# Nanobody design against ribonuclease VapC

The target is ribonuclease VapC from Myxococcales.

Target sequence: MTVASTQLLLDTNILVHIFRGRTAAAVLERKYQFGQRSPRPAISVVSKGEILSLALQFGWGTDKVTRVEDTLARMPTVDISSRVVHDAYARLDHASTTQGITMGKNDLWIAASALVVDATLLTMDDDFGHLVPQGLRLERVQEAALRSEP

Starting nanobody, numbered sequentially rather than by an antibody scheme: QVQLVESGGGSVQAGGSLRLSCAASGRTDIIIAMAWFRQAPGKERENVAVILTVNGITYYAESVKGRFTISRDNAKNTVYLQMNSLKPEDTAVYYCAAKSVFSRPPDGEEAYDYWGQGTQVTVSS

Predicted complex (target, then binder):
């Protein structure tokens, strides 16, 4: 056992599954033990904007948006305003560009957020793999796993 | 690029307390975590406590939880380890270490780019 138990940082697509699907939320909770972890799973401040935008796209009603906002407000949140997050962003973007990989800018901010708090990025995307040599810890969740029981 | 200087080691009787300090200088703006490690004679070096610079989150080895507290004075770029209820098993050389945003991915001590020279802590029965 190490003293540096890795915090989880949740990508936006994980949050989407938590808020849209009771089955997916239950599978994720069972596998990753979100409610029992210390520290609790974090998000990037960027994901707050993304999930609220998706709420508009999905047409979520006022009550559901309020519950989402309450949940997000209680989650540990990594801000992107510090120099160390900017340095992380620049390094990850440069590494991607020199390999000829175009990444979404929000994905880069989310990865930088995970890196600077020494967290494992939990995501369903396969676009982050090239960043592991740069120090990113990565746990990829397959969509099929969210429909399956262990 | 980052220099770490520990202080505060010494000898103490079991049940006593010590406070270690680690002053960081140089390019401290790239540091994402600071930690204390220790190495007892004949044992592998182990991580004792970690503090993250961005959000202040702390982690502790099970053997020291409730007895040791890591803290940071941002203004002085100094990290402290308050060690209470010391036991003979806590006898070791204690090292301050720092992880930069540019560090490579493996866990453990290999993830830490900068190290102090160490300070001896001796706890007698």
């Amino acid at each position: 056992m190490t003293v540096a138990s890795t915090q989880l940082l949740l990508d936006t697509n994980i949050l989407v599954h938590i808020f849209r699907g009771r089955t997916a939320a239950a599978v994720l909770e069972r596998k990753y033990q979100f409610g029992q972890r210390s520290p609790r799973p974090a998000i990037s401040v960027v994901s707050k904007g993304e999930i609220l935008s998706l709420a508009l796209q999905f047409g979520w009603g006022t009550d559901k948006v309020t519950r989402v906002e309450d949940t997000l407000a209680r989650m540990p949140t990594v801000d992107i305003s510090s120099r160390v997050v900017h340095d992380a962003y620049a390094r990850l973007d440069h590494a991607s560009t020199t390999q000829g990989i175009t990444m979404g800018k929000n994905d880069l901010w989310i990865a930088a957020s995970a890196l600077v708090v020494d967290a494992t990025l939990l995501t369903m995307d396969d676009d982050f793999g090239h960043l592991v040599p740069q120090g990113l810890r990565l746990e990829r969740v397959q969509e099929a796993a969210l429909r399956s029981e262990p | 690029q980052v220099q770490l200087v520990e202080s505060g080691g010494g000898s103490v009787q079991a049940g006593g307390s010590l406070r270690l300090s680690c002053a960081a200088s140089g390019r401290t703006d790239i540091i994402i975590a600071m930690a204390w490690f220790r190495q007892a004679p004949g044992k592998e070096r182990e991580n004792v406590a970690v503090i993250l610079t961005v959000n202040g989150i702390t982690y502790y080895a099970e053997s020291v939880k409730g007895r040791f507290t890591i803290s940071r004075d941002n203004a002085k770029n100094t990290v402290y380890l308050q060690m209470n209820s010391l036991k003979p098993e806590d006898t070791a050389v204690y090292y301050c270490a720092a992880k930069s945003v540019f560090s490579r991915p493996p866990d453990g001590e290999e993830a830490y780019d900068y190290w102090g020279q160490g300070t001896q802590v001796t706890v007698s029965s």

All structures and binding effects here come from computation, not from measurement.

## Trial 1: R104Y

What R104Y does is reduce predicted binding. In the binder's CDR3, Arg104 only grazes target Pro133 and Gly135. The variant cannot be placed reliably on the target, and such light contacts do not explain the loss. The starting design remains the baseline.

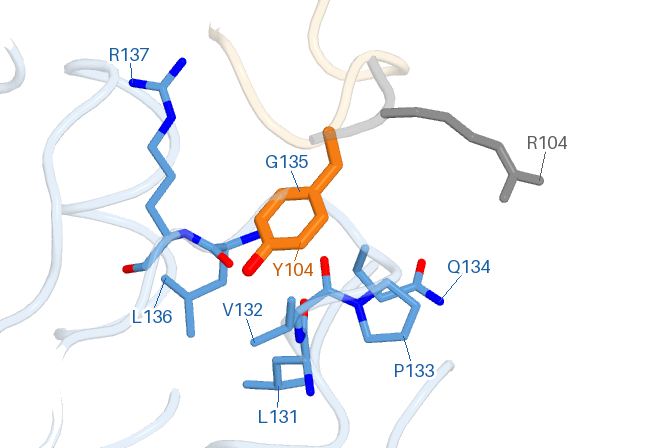
R104Y laid onto the baseline pose, with the old side chain gray, the new one orange and target residues Leu131 to Arg137 blue. The close-ups each come from a single predicted structure, whose polar contacts are dashed; the description keeps to bonds found in a majority of the models.

## Trial 2: L52K

In the L52K variant, the modelled interaction is greatly weakened. Leu52, in the binder's CDR2, rests against target Val117, whereas lysine yields no dependable pose. A likely reason is that a charged group is costly to bury against valine, even with target Asp118 nearby. Leu52 stays.

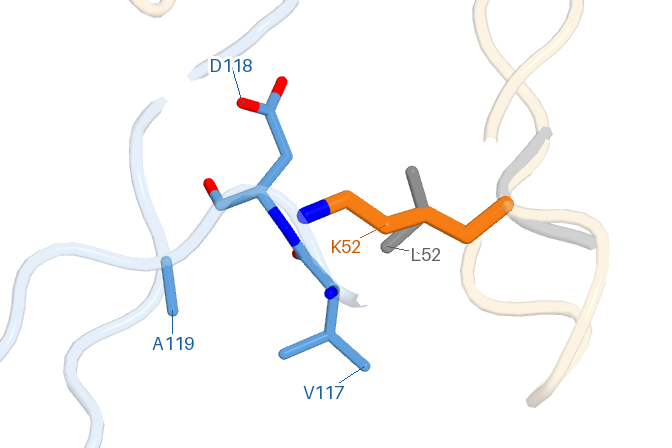
L52K laid onto the baseline pose, beside target Val117, Asp118 and Ala119.

## Trial 3: F102L

F102L is unfavorable for predicted binding. Phe102, in the binder's CDR3, lies against target Arg91, and with leucine the binding mode becomes uncertain. An aromatic ring offers arginine a flat, electron-rich face that leucine lacks, which may account for the loss. The mutation is dropped.

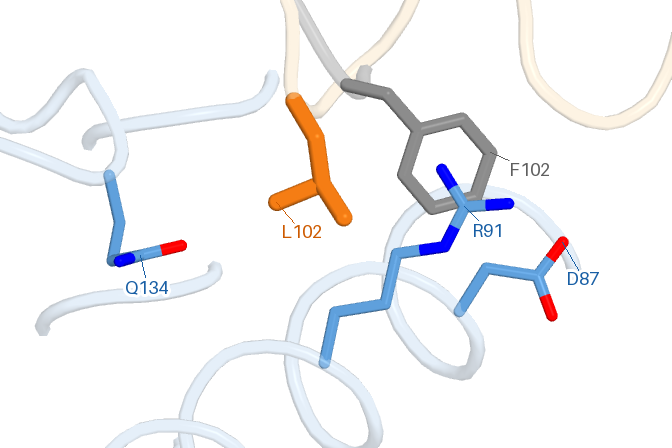
F102L with target Asp87, Arg91 and Gln134.

## Trial 4: F102Y

The computed effect of F102Y on binding is favorable. The binder's ring keeps its contact with target Arg91 and now reaches Asp87 on the same helix, although binder Tyr59 loses touch with target Ala4. A ring with a polar tip plausibly suits this charged patch better. F102Y joins the baseline.

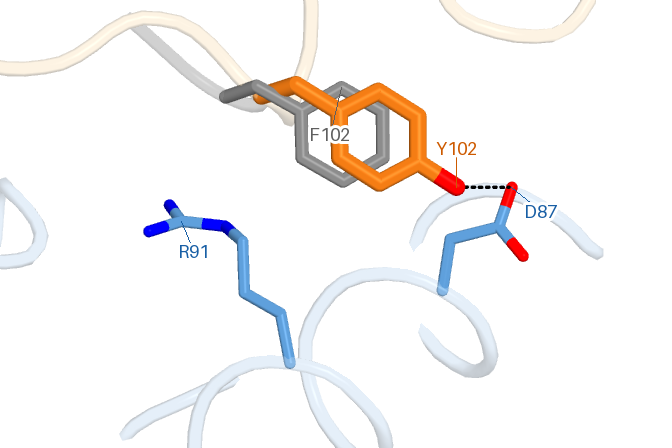
F102Y with target Asp87 and Arg91.

## Trial 5: P106I

The P106I variant shows sharply reduced binding in the prediction. Binder Pro106 has no consistent contact with the target in this baseline, and the variant has no reliable pose, so contacts offer no explanation. Proline restricts the backbone and may hold CDR3 in shape. Pro106 stays.

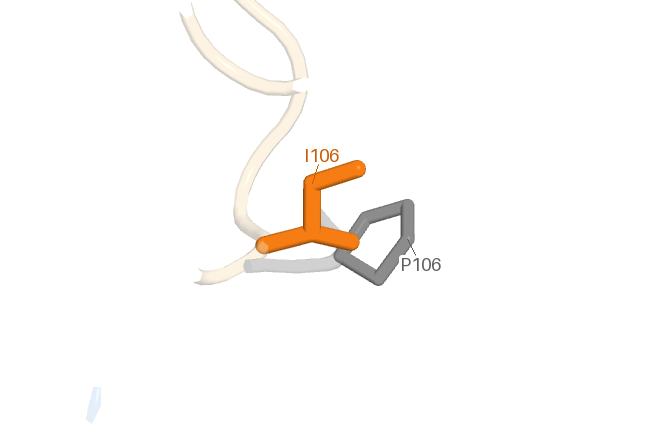
P106I, with no target residue close enough to be drawn.

## Trial 6: Y102Q

What Y102Q does is cut predicted binding severely. Binder Tyr102 sits against target Asp87 and Arg91, while the glutamine variant finds no convincing position. Together with F102L, this suggests that the site needs a ring, and that neither polarity nor hydrophobicity alone is enough. Tyr102 is kept.

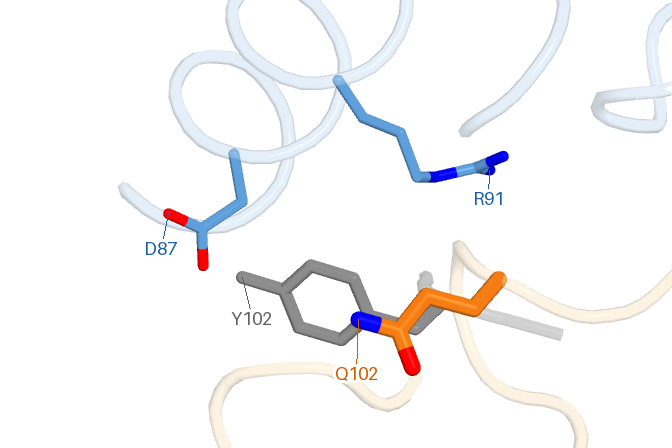
Y102Q with target Asp87 and Arg91.

## Trial 7: L52I

In the L52I variant, the predicted interaction is strengthened. Binder Leu52 touches target Val117 and Asp118 in this baseline. Ile52 touches only Val117, and binder Ile57 gains a contact with target Gln7. Isoleucine keeps the hydrophobic character but branches closer to the backbone, so the benefit may be one of shape. The baseline now carries L52I + F102Y.

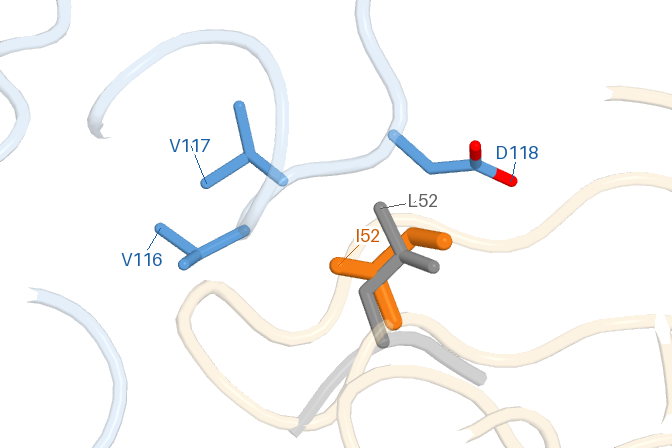
L52I with target Val116, Val117 and Asp118.

## Trial 8: I30S + I32V + D107R

I30S + I32V + D107R is strongly unfavorable for modelled binding. In the binder's CDR1, Ile30 only brushes target Val84 and Asp87, whereas Ser30 hydrogen-bonds to Asp87. Binder Val32 keeps the isoleucine's contact with target Val116 and trades Leu115 for Val84. Binder Asp29 gains a salt bridge to target Arg83, while binder Ile57 leaves target Gln7.

In CDR3, the salt bridge from binder Asp107 to target Arg137 gives way to two arginines side by side. That repulsion plausibly outweighs the new polar bonds, but no variant isolates it. None of these mutations is carried forward.

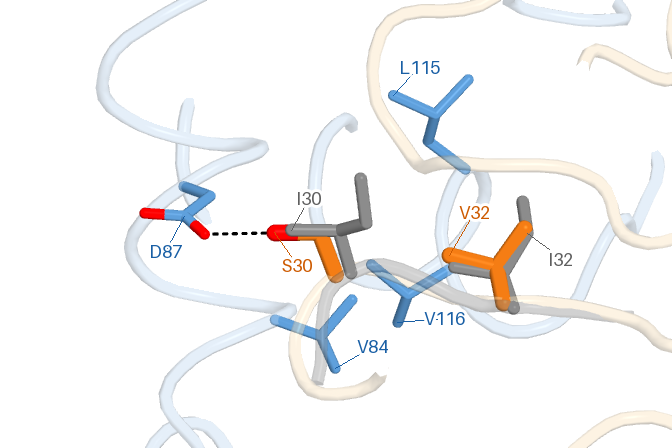
I30S + I32V with target Val84, Asp87, Leu115 and Val116.

## Trial 9: Y59F

The predicted effect of Y59F on binding is unfavorable. Tyr59, in the binder's CDR2, contacts target Met1, Thr6 and Pro39 and hydrogen-bonds to the backbone of Gln7. Phe59 lies against target Ser5, Thr6 and Pro39 but has no hydroxyl to bond with.

Binder framework residue Asn47 picks up contacts with target Met1 to Val3, while binder Asn55 and Ile57 lose target Val117 and Gln7, respectively. The hydroxyl probably helps align CDR2 with the target's N-terminal segment. Tyr59 stays.

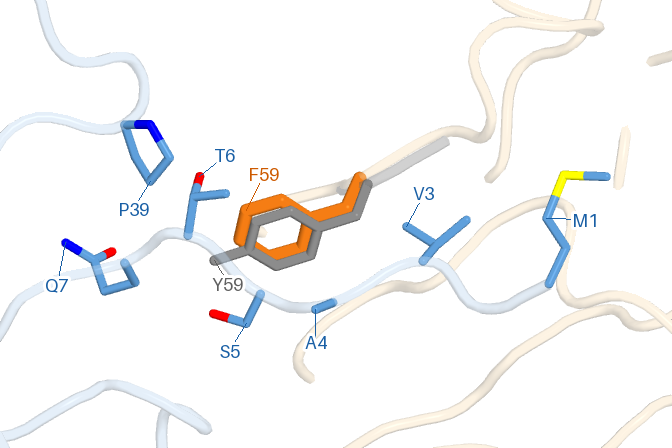
Y59F with target Met1, Val3 to Gln7, and Pro39.

## Trial 10: P106I

Made on the current baseline, the P106I variant again shows much lower predicted binding. Here the backbone of binder Pro106 hydrogen-bonds to target Arg137, which Ile106 hardly reaches. Binder Pro105 gains a contact with target Gly135 and binder Arg104 moves away from the like charge of target Arg91, but binder Ile57 loses target Gln7. Both P106I results fit a role for proline in shaping the loop. The baseline is unchanged.

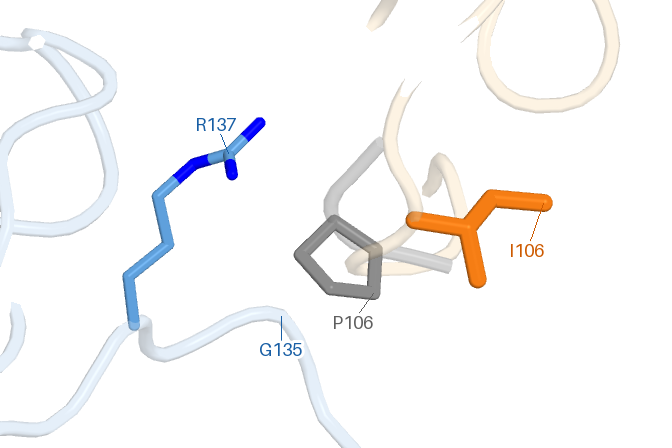
P106I with target Gly135 and Arg137.

## Trial 11: V54Y + V101E + Y102D

What V54Y + V101E + Y102D does is greatly reduce computed binding. In the baseline, binder Val54 covers target Val116 and Val117. Binder Val101 nestles against target Val84 and Ala88, with its backbone hydrogen-bonded to Arg91, which binder Tyr102 also touches.

The variant has no trustworthy pose. Acids might seem good partners for target Arg91, but these put charge on a nonpolar patch and remove a ring, while Tyr54 adds bulk. Any of these could be responsible, and all are dropped.

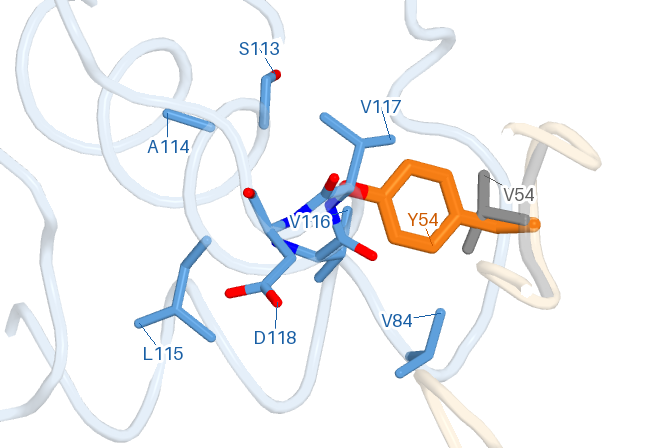
V54Y laid onto the baseline pose, near target Val84 and Ser113 to Asp118.

## Trial 12: V101W

In the V101W variant, the predicted interaction is much weaker. Binder Trp101 spreads over target Asp87, Ala88 and Arg91, giving up valine's contact with Val84 and its backbone hydrogen bond to Arg91. Binder Tyr59 and Asp107 gain target Ser5 and Ala4, respectively, and binder Ile57 loses target Gln7. The large ring probably displaces the loop from a spot that fits a small side chain. Val101 stays.

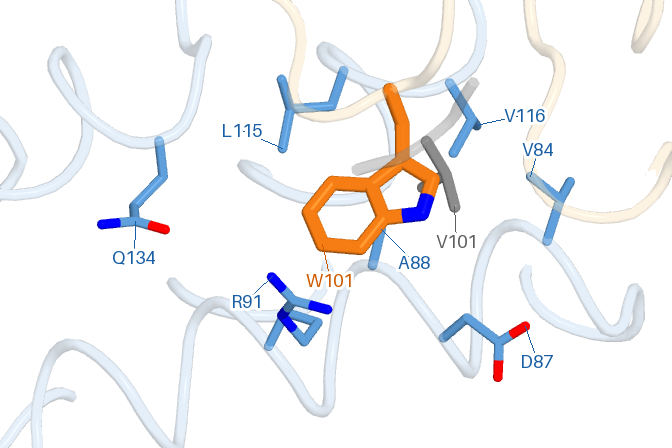
V101W with target residues including Val84, Asp87, Ala88 and Arg91.

## Trial 13: I57N + K99R + R104K

I57N + K99R + R104K is favorable for predicted binding. Binder Asn57 stays against target Pro39 and turns isoleucine's simple contact with Gln7 into a hydrogen bond. Binder Arg99, like the lysine before it, forms a salt bridge with target Asp118 while lying near the positive Arg137. Binder Lys104 keeps the backbone-to-backbone hydrogen bond with target Gly135, adds a contact with Gln134 and no longer sits close to the like charge of Arg91.

Elsewhere, binder Asn47 and Val50 engage target Val3. Binder Tyr59 loses target Met1 and its bond to the Gln7 backbone, and binder Asp107 loses its salt bridge to target Arg137. Better polar pairing and less repulsion may explain the net gain, though no single mutation can be credited. All three join the baseline.

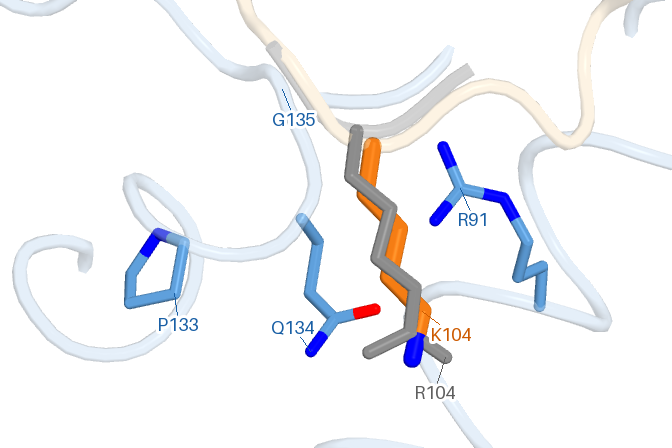
R104K with target Arg91, Pro133, Gln134 and Gly135.

## Trial 14: V101Y

The modelled effect of V101Y on binding is strongly unfavorable. Binder Tyr101 retains valine's contact with target Val84 and the backbone bond to Arg91. It leaves Ala88 and instead touches and hydrogen-bonds to Asp87.

The cost seems to fall elsewhere. Target Asp118 loses both its salt bridge with binder Arg99 and its contact with binder Ile52, and binder Asp29 approaches the like charge of target Asp87. As with tryptophan, extra bulk may shift how the binder sits. Val101 is kept.

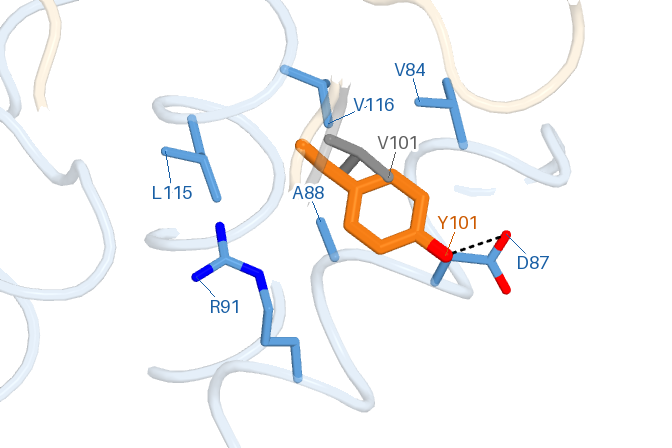
V101Y with target residues including Val84, Asp87, Ala88 and Arg91.

## Trial 15: N55D

The N55D variant shows reduced predicted binding. Binder Asn55 hydrogen-bonds to target Gln7 and touches Val117, and Asp55 keeps only the latter contact. Binder Asn57 also loses its bond to Gln7, while binder Ile52 and Tyr59 lose target Asp118 and Ala4, respectively. Replacing a neutral amide with a charged group that cannot donate a hydrogen bond likely unsettles this network. Asn55 stays.

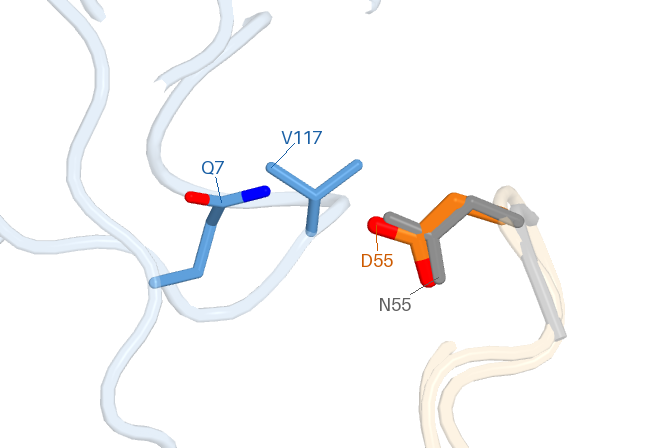
N55D with target Gln7 and Val117.

## Trial 16: Y59L

What Y59L does is lower predicted binding steeply. In this baseline, binder Tyr59 lies across target Ala4, Ser5 and Pro39 and hydrogen-bonds to Ser5. Leu59 meets only target Val3 and Ser5, without that bond. Binder Asn55 also loses its bond to target Gln7, and binder Ile52 parts from target Asp118. The milder loss with Y59F, on an earlier baseline, suggests that ring and hydroxyl both contribute. Tyr59 is kept.

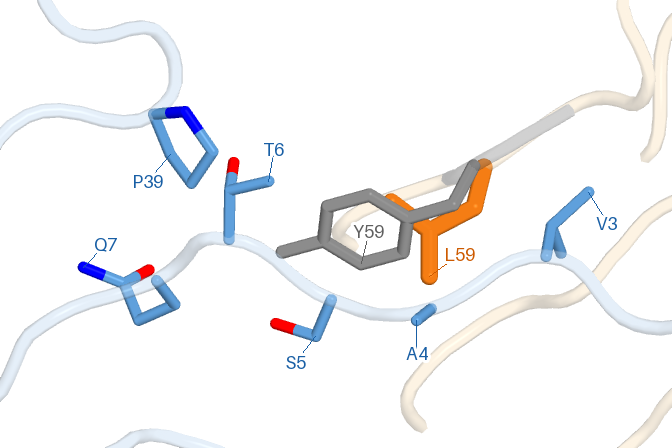
Y59L with target Val3 to Gln7 and Pro39.

## Final design

The best design is the baseline from trial 13, which carries L52I + I57N + K99R + F102Y + R104K. It is predicted to bind far better than the starting nanobody, and its interface is modelled with confidence.

Final sequence: QVQLVESGGGSVQAGGSLRLSCAASGRTDIIIAMAWFRQAPGKERENVAVIITVNGNTYYAESVKGRFTISRDNAKNTVYLQMNSLKPEDTAVYYCAARSVYSKPPDGEEAYDYWGQGTQVTVSS

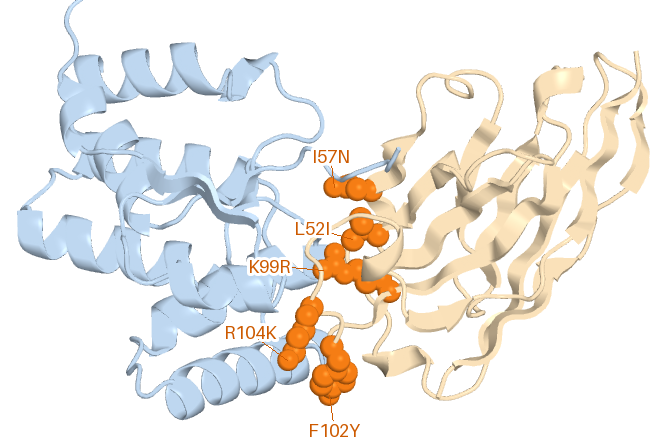
The whole final complex, with the target pale blue, the binder pale orange and the side chains that differ from the start as orange spheres.

## What this target wants from a binder

Along the target helix bearing Val84, Asp87, Ala88 and Arg91, the predictions favor a small hydrophobic side chain at binder position 101 and an aromatic one at 102, with tyrosine ahead of phenylalanine. Over target Val116 and Val117, they favor branched nonpolar residues: binder Ile52, alongside the retained Ile32 and Val54. A positive side chain at binder position 99 pairs with target Asp118.

Near the target's N-terminal segment and Pro39, the favored binder residues are neutral hydrogen bonders: Tyr59, Asn55 and Asn57. Along target Gln134 to Arg137, the binder's CDR3 bonds through its backbone at Lys104 and Pro106. Support for Asn57, Arg99 and Lys104 comes only from their combination.

The predictions disfavor large rings at binder position 101, loss of the ring at 59 or 102, loss of the hydroxyl at 59, lysine at 52, aspartate at 55, tyrosine at 104 and isoleucine in place of Pro106. Arginine at 107, facing target Arg137, is also suspect, although the original salt bridge there appears dispensable. A new local hydrogen bond does not ensure better predicted binding when contacts elsewhere are lost.